Designing a minibinder against an HPr family phosphocarrier protein

A methionine on one of the target's helices, its flexible, oily side chain facing the binder, was the landmark of this site. The target was an HPr family phosphocarrier protein, and the binder was a helical chain of 71 residues. Nothing here was measured: every structure and every effect is a prediction.

Target sequence: MGILNSKTNSNSDPEDPNSNKVVREFVVGNKLGLHARPAAMFVRIANRYNSEIWVEKDGEEINGKSIMGLMLLAAGCGSRLKVTAIGPDARDAVGDLQELISRKFDEE

Starting binder: MEKFRRLLLRFAELRAKRGENARFLERLFRIALETLEYELSHGNDPEGEKILEEIFRELAEKLPELEEALR

Predicted structure:
């Protein structure tokens, strides 16, 4: 007796690509901007998460898990950054990054 | 800090030896130099050393010759 359970399983994920994607804009508030120490703090938080993290300034986008990438943005005080996180923990990642940026990277 | 000064000099030598005037390599060199200068003026603490190691590790991804010097 054979089993003929041929089934096109409809457990497909939602077609909404934004279900794993979080986009938030931030303003750099610390006096010295995104120099080495703030960049390192950002990267250490981003590396806790499995999501891809992308940071964009003035149309240029870099890997938010790269300290050199972040520094190449040359984001001074007042710079607007768009952070995009893509993955299952994207909301948590953006939340932690928002907290860091809102504290001005623990700097003046 | 002495090791990072040597790594920076090695980076400058490799940049000159390869004959590259690419704006990208010049930007990377400036970032490394400015970071070292900042950490020297704010004390040589363990956090600054970790940051410098991370920066030079990323540089070594672009210039494999640095990987040996970084150890």
């Amino acid at each position: 007796m054979g089993i003929l359970n041929s089934k096109t399983n409809s457990n497909s994920d939602p077609e909404d690509p934004n279900s794993n994607k979080v986009v938030r804009e931030f303003v750099v508030g610390n006096k010295l901007g995104l120099h080495a120490r703030p960049a390192a703090m950002f990267v250490r938080i981003a590396n806790r998460y499995n999501s891809e993290i992308w940071v964009e300034k003035d149309g240029e986008e870099i890997n938010g898990k790269s300290i050199m990438g972040l520094m190449l943005l040359a984001a001074g005080c007042g710079s607007r950054l768009k952070v995009t996180a893509i993955g299952p923990d994207a909301r948590d990642a953006v939340g932690d990054l928002q907290e860091l940026i809102s504290r001005k990277f623990d700097e003046e | 800090m002495e090791k990072f000064r040597r790594l920076l000099l090695r980076f400058a030598e490799l940049r000159a030896k390869r004959g590259e005037n690419a704006r990208f390599l010049e930007r990377l060199f400036r970032i490394a130099l400015e970071t070292l200068e900042y950490e020297l003026s704010h004390g040589n603490d363990p956090e600054g050393e970790k940051i410098l190691e991370e920066i030079f590790r990323e540089l070594a991804e672009k210039l494999p010759e640095l990987e040996e010097a970084l150890r």

That methionine was target M68. With target I67, M71 and L72 it formed a hydrophobic patch, and nearby lay a helix carrying target A36, R37, A40, V43 and R44. The binder met this surface mainly with its second and third helices. Every change below was to the binder, and each mutant was made from and compared with the baseline, the best design up to that point.

Mutant 1. T35→V altered a second-helix residue that rested on target A36, and N44→L altered a loop residue with no steady target contact. The mutant was predicted to underperform the baseline by a wide margin. It could not be placed reliably on the target. Both changes removed polar groups, but their effects could not be separated.

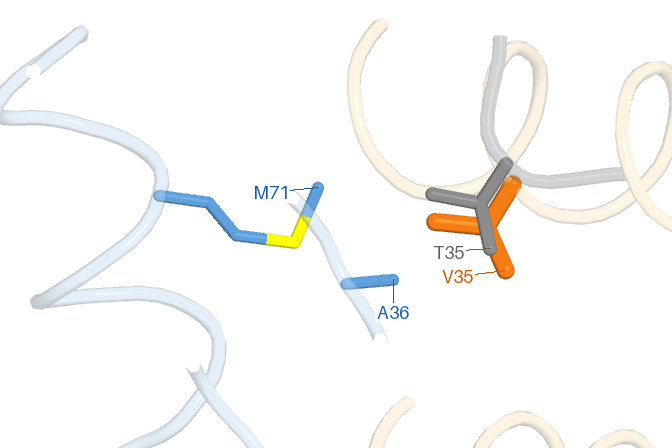
T35→V beside target A36 and M71, with the old side chain gray, the new one orange and target residues blue. Only one of the repeated predictions is pictured each time, with dashes for its possible hydrogen bonds; the description keeps to bonds found in a majority of the models.

Mutant 2. K50→E reversed a charge in the third helix, where the lysine only grazed target R44. With this change, predicted affinity fell. The glutamate also just brushed the arginine, so the opposite charges formed no salt bridge. The contacts did not explain the loss.

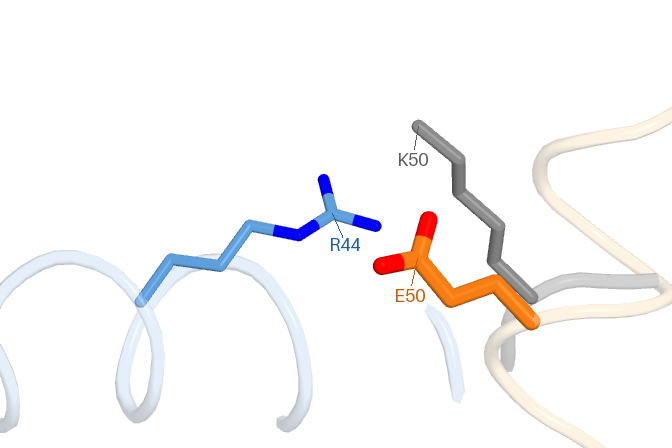
K50→E near target R44.

Mutant 3. K50→Q, I51→Y and I55→S all lay in the third helix. K50 skimmed target R44, I51 sat against target A36, R37 and A40, and I55 against target I67 and M68. Predicted affinity was severely compromised, and no dependable binding arrangement emerged. Tyrosine may have crowded the interface, or serine may have left hydrophobic surface uncovered.

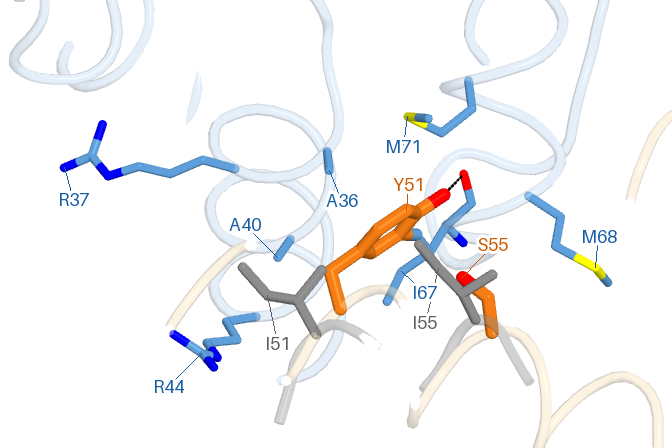
I51→Y and I55→S with target A36, R37, A40, R44, I67, M68 and M71.

Mutant 4. L28→H replaced a second-helix leucine that lay against target M68 and L72. In terms of predicted binding, the mutant was greatly impaired. Its position on the target was uncertain, leaving no contacts from which to read a cause.

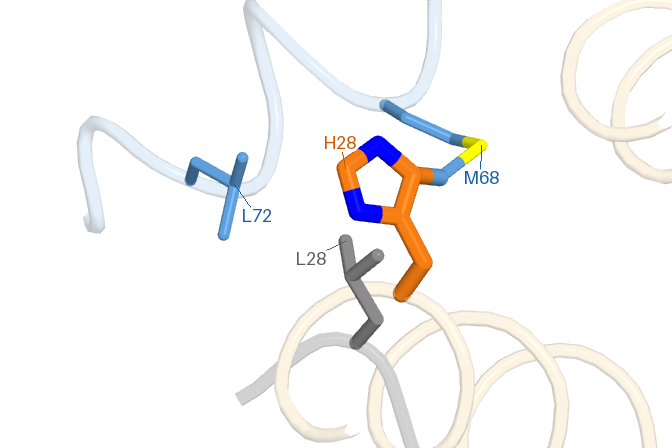
L28→H beside target M68 and L72.

Mutant 5. L28→H, again at the leucine touching target M68 and L72, was paired with L33→Q, at a second-helix position without steady target contact. The binder bearing both outperformed the baseline in the predictions and replaced it. H28 kept the leucine's partners, while Q33 stayed out of the interface. Binder E47 gained packing against target R37, while binder E54 lost its contact with target I67, as did binder I55 with target M68. Only L33→Q distinguished this from mutant 4, so it may have acted indirectly, perhaps through how the binder's helices sat together.

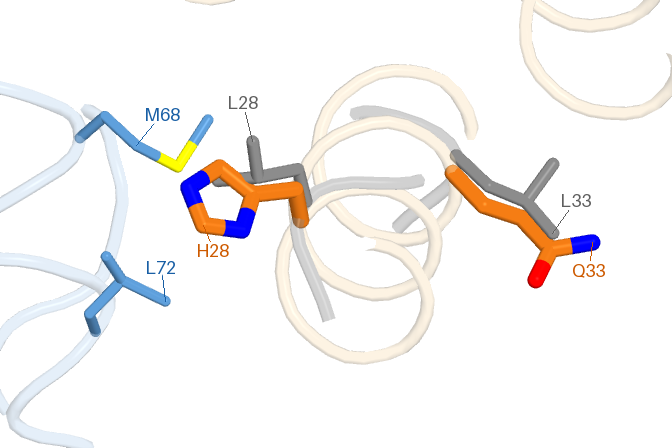
L28→H and L33→Q with target M68 and L72.

Mutant 6. E54→M replaced a third-helix glutamate that, in this baseline, formed a salt bridge with target R44. The change was predicted to leave complex formation about the same, and it was not kept. Methionine reached target A40, V43 and I67, so the new hydrophobic packing plausibly just offset the lost charge pair.

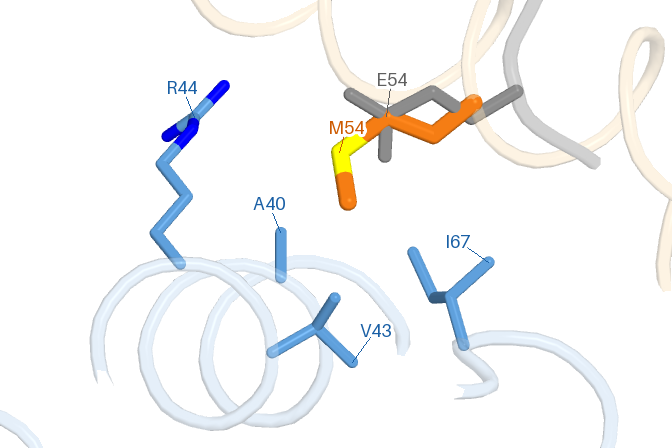
E54→M with target A40, V43, R44 and I67.

Mutant 7. I31→A and T35→I both lay in the second helix. I31 covered target M68, M71 and L72, whereas T35 now only skimmed target A36 and M71. This mutant was predicted to fall far below the baseline, and it had no trustworthy placement. Alanine is probably too short to span three hydrophobic side chains, although the bulkier residue at position 35 could also have been responsible.

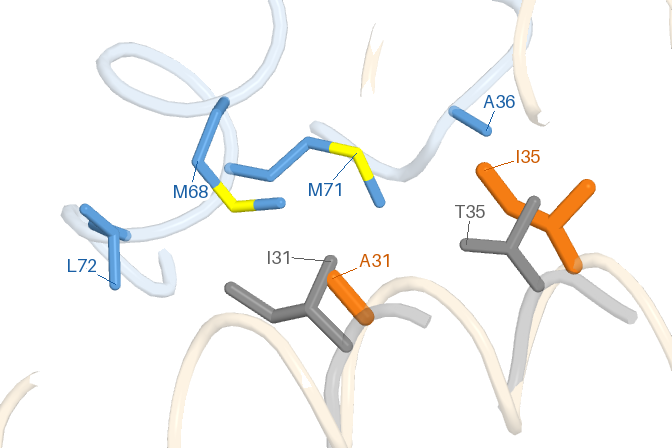
I31→A and T35→I, laid onto the earlier design's pose, with target A36, M68, M71 and L72.

Mutant 8. H28→S and E39→A shortened two second-helix residues, one resting on target M68 and L72, the other forming a salt bridge with target R37. Predicted affinity dropped sharply, and the complex could not be modelled with confidence. Losing hydrophobic cover, the charge pair or both could account for this.

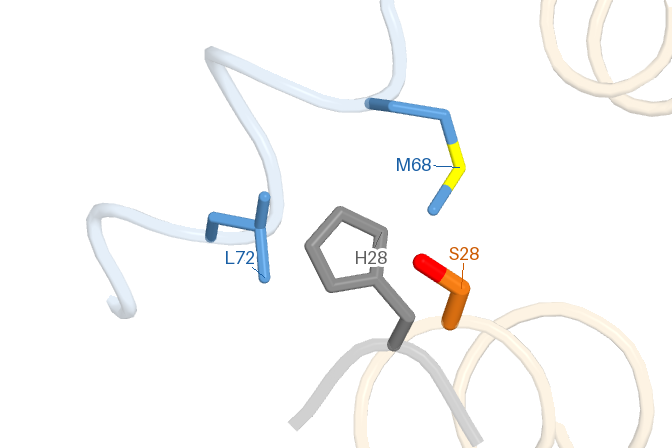
H28→S beside target M68 and L72.

Mutant 9. E47→L, K50→R and L59→M changed the third helix. E47 leaned on target R37 and formed a salt bridge with target R44, K50 held a like charge near that same R44, and L59 touched target M68. Predicted affinity was compromised. L47 still touched target R37, R50 had no steady partner, M59 stayed on target M68, and binder E54 regained target I67. The lost salt bridge at position 47 was a plausible cause, though it was not isolated.

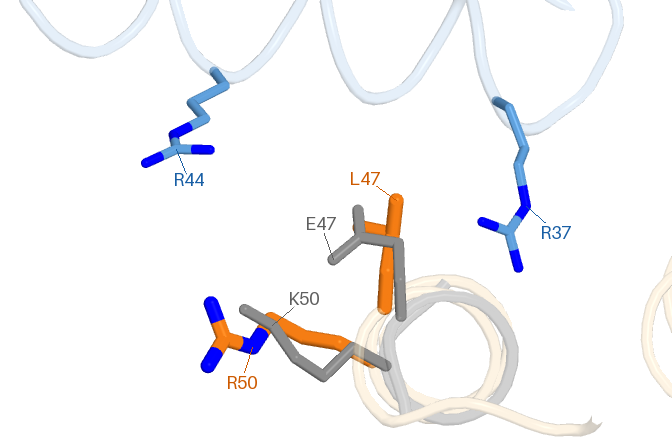
E47→L and K50→R near target R37 and R44.

Mutant 10. R5→E in the first helix and E34→A in the second, neither at a steady contact, accompanied E54→M, at the glutamate paired with target R44. Predicted binding improved, and all three changes entered the baseline. M54 again lay on target A40, V43 and I67, while E5 and A34 found no steady partners. Since E54→M alone had been neutral, the gain apparently needed at least one of the other changes, perhaps through overall charge or alanine's preference for helices.

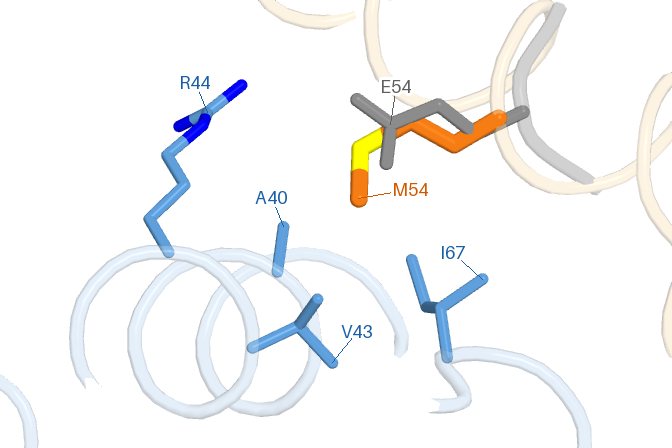
E54→M among target A40, V43, R44 and I67.

Mutant 11. K50→E, at the lysine grazing target R44, came with L59→G, at the leucine on target M68. The binder bearing them was predicted to do far worse than the baseline. Binder E50 and E47 gained salt bridges with target R44 and R37 respectively, but G59 made no steady contact. Binder H28 also lost target L72, and binder T35 lost target A36. Glycine has no side chain and tends to loosen helices, which may have outweighed the new charge pairs.

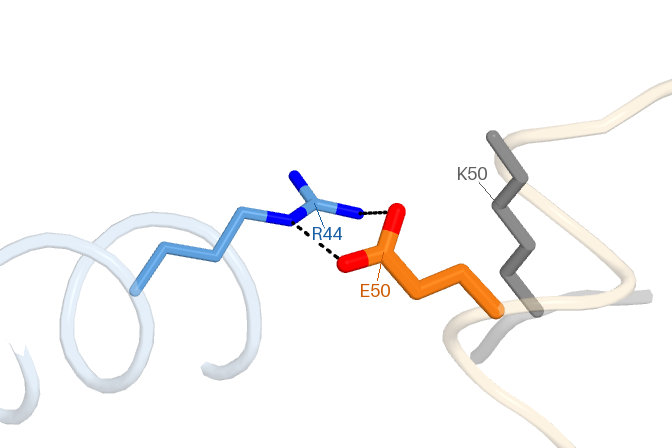
K50→E beside target R44.

Mutant 12. R27→Y replaced a second-helix arginine that formed a salt bridge with target E60, lay against target L72 and hydrogen-bonded to its backbone. The change was predicted to strongly disfavor complex formation. Tyrosine only brushed target L72, and binder T35 and L59 lost their contacts with target A36 and M68 respectively. A rigid, neutral ring probably could not match arginine's reach, charge and hydrogen bonding.

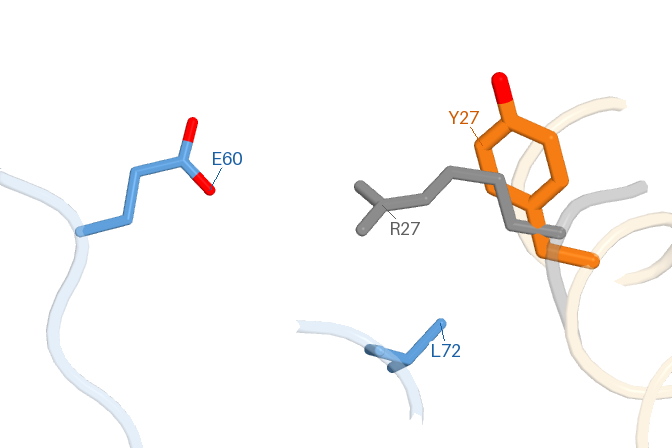
R27→Y with target E60 and L72.

Mutant 13. I51→W enlarged the third-helix residue seated on target A36, R37 and A40. The mutant was predicted to underperform the baseline greatly. Tryptophan touched the same three residues, but binder E39 and D45 both lost their salt bridges with target R37. The large ring probably disturbed that arginine's surroundings.

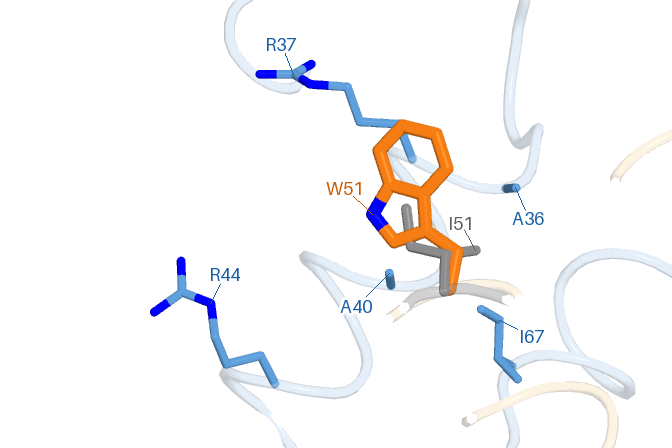
I51→W with target A36, R37, A40, R44 and I67.

Mutant 14. K50→E was made alone on the present baseline, where the lysine still just grazed target R44. Predicted affinity stayed about where it was, and the change was not kept. E50 formed a salt bridge with that arginine, while binder T35 lost target A36. An exposed charge pair competes with water, so it may have added little. This result also pointed to L59→G as the main liability in mutant 11.

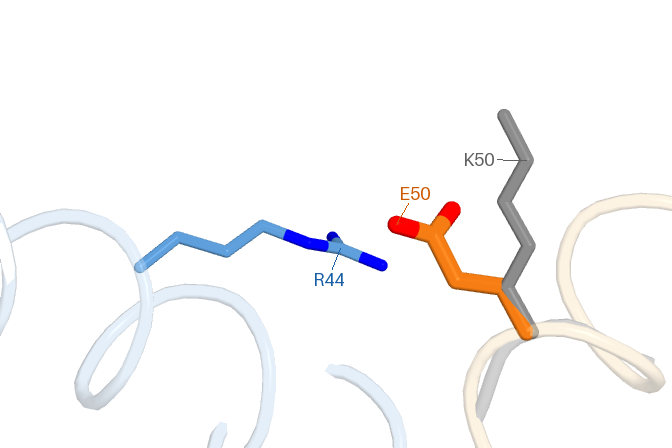
K50→E and target R44.

Mutant 15. R18→V in the first helix was combined with L59→G and A60→E in the third. Of the old residues, only L59 made a steady contact, with target M68. Predicted affinity was heavily compromised, and no convincing complex was obtained. This echoed the earlier glycine at position 59, though the other two changes may have contributed.

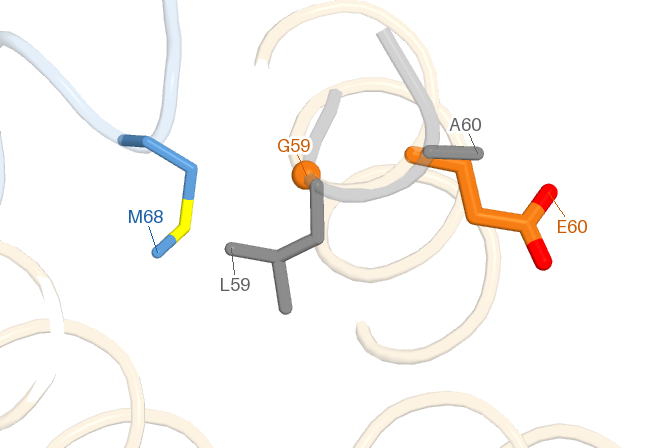
L59→G and A60→E with target M68.

Mutant 16. F29→A removed an aromatic ring from a second-helix position without steady target contact. Predicted binding improved, and the mutant became the baseline. Alanine made no steady target contact either, so the contacts did not explain the gain. A shift in the binder's internal packing was one possibility.

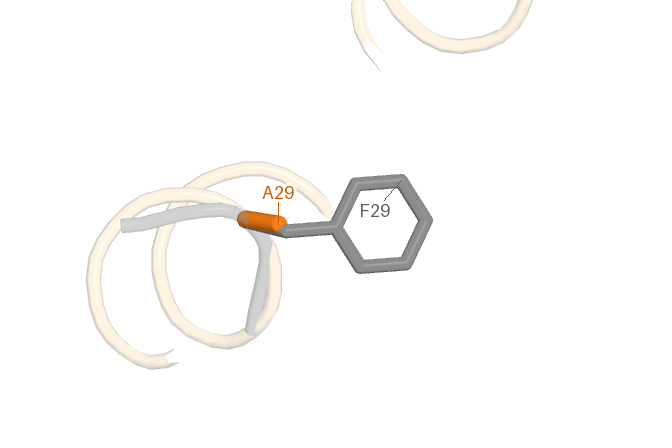
F29→A, with no target residue close enough to be drawn.

Mutant 16 was the best design overall, carrying R5→E, L28→H, F29→A, L33→Q, E34→A and E54→M. It was predicted to bind far better than the start, with a confidently modelled interface.

Final binder: MEKFERLLLRFAELRAKRGENARFLERHARIAQATLEYELSHGNDPEGEKILEMIFRELAEKLPELEEALR

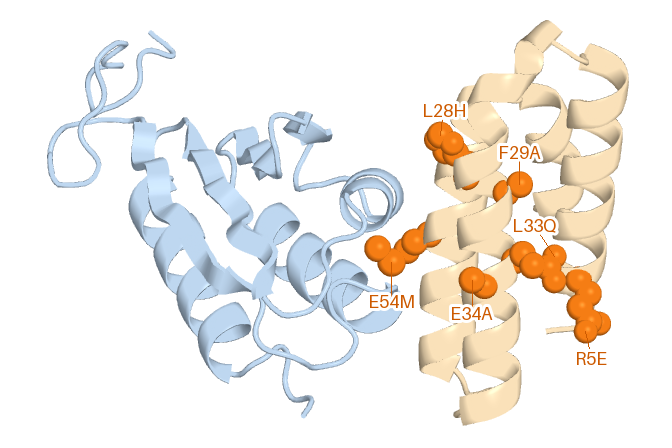
The whole final complex, with the target pale blue, the binder pale orange and side chains that differ from the start as orange spheres.

The predictions favored covering target I67, M68, M71 and L72 with medium-sized hydrophobic side chains, as binder I31, I55 and L59 did. Binder H28 shared that job, but histidine was favored there only with Q33 present. At the patch's edges, binder R27 hydrogen-bonded to the backbone of target L72, and binder E58 to target S66 and the backbone of target I67 and M68, although position 58 was never varied.

On the neighboring target helix, the predictions favored a compact isoleucine at binder position 51, with acidic binder E39 and D45 facing target R37 and binder E47 facing target R44. Binder position 54 accepted either glutamate or methionine, and an extra acid at 50 brought no gain. They argued against large aromatic rings at binder positions 27 and 51, glycine at 59 and, less certainly, small side chains at 28, 31 and 55. Every predicted improvement included a change outside the interface, so positions that support the binder's helices also deserved attention.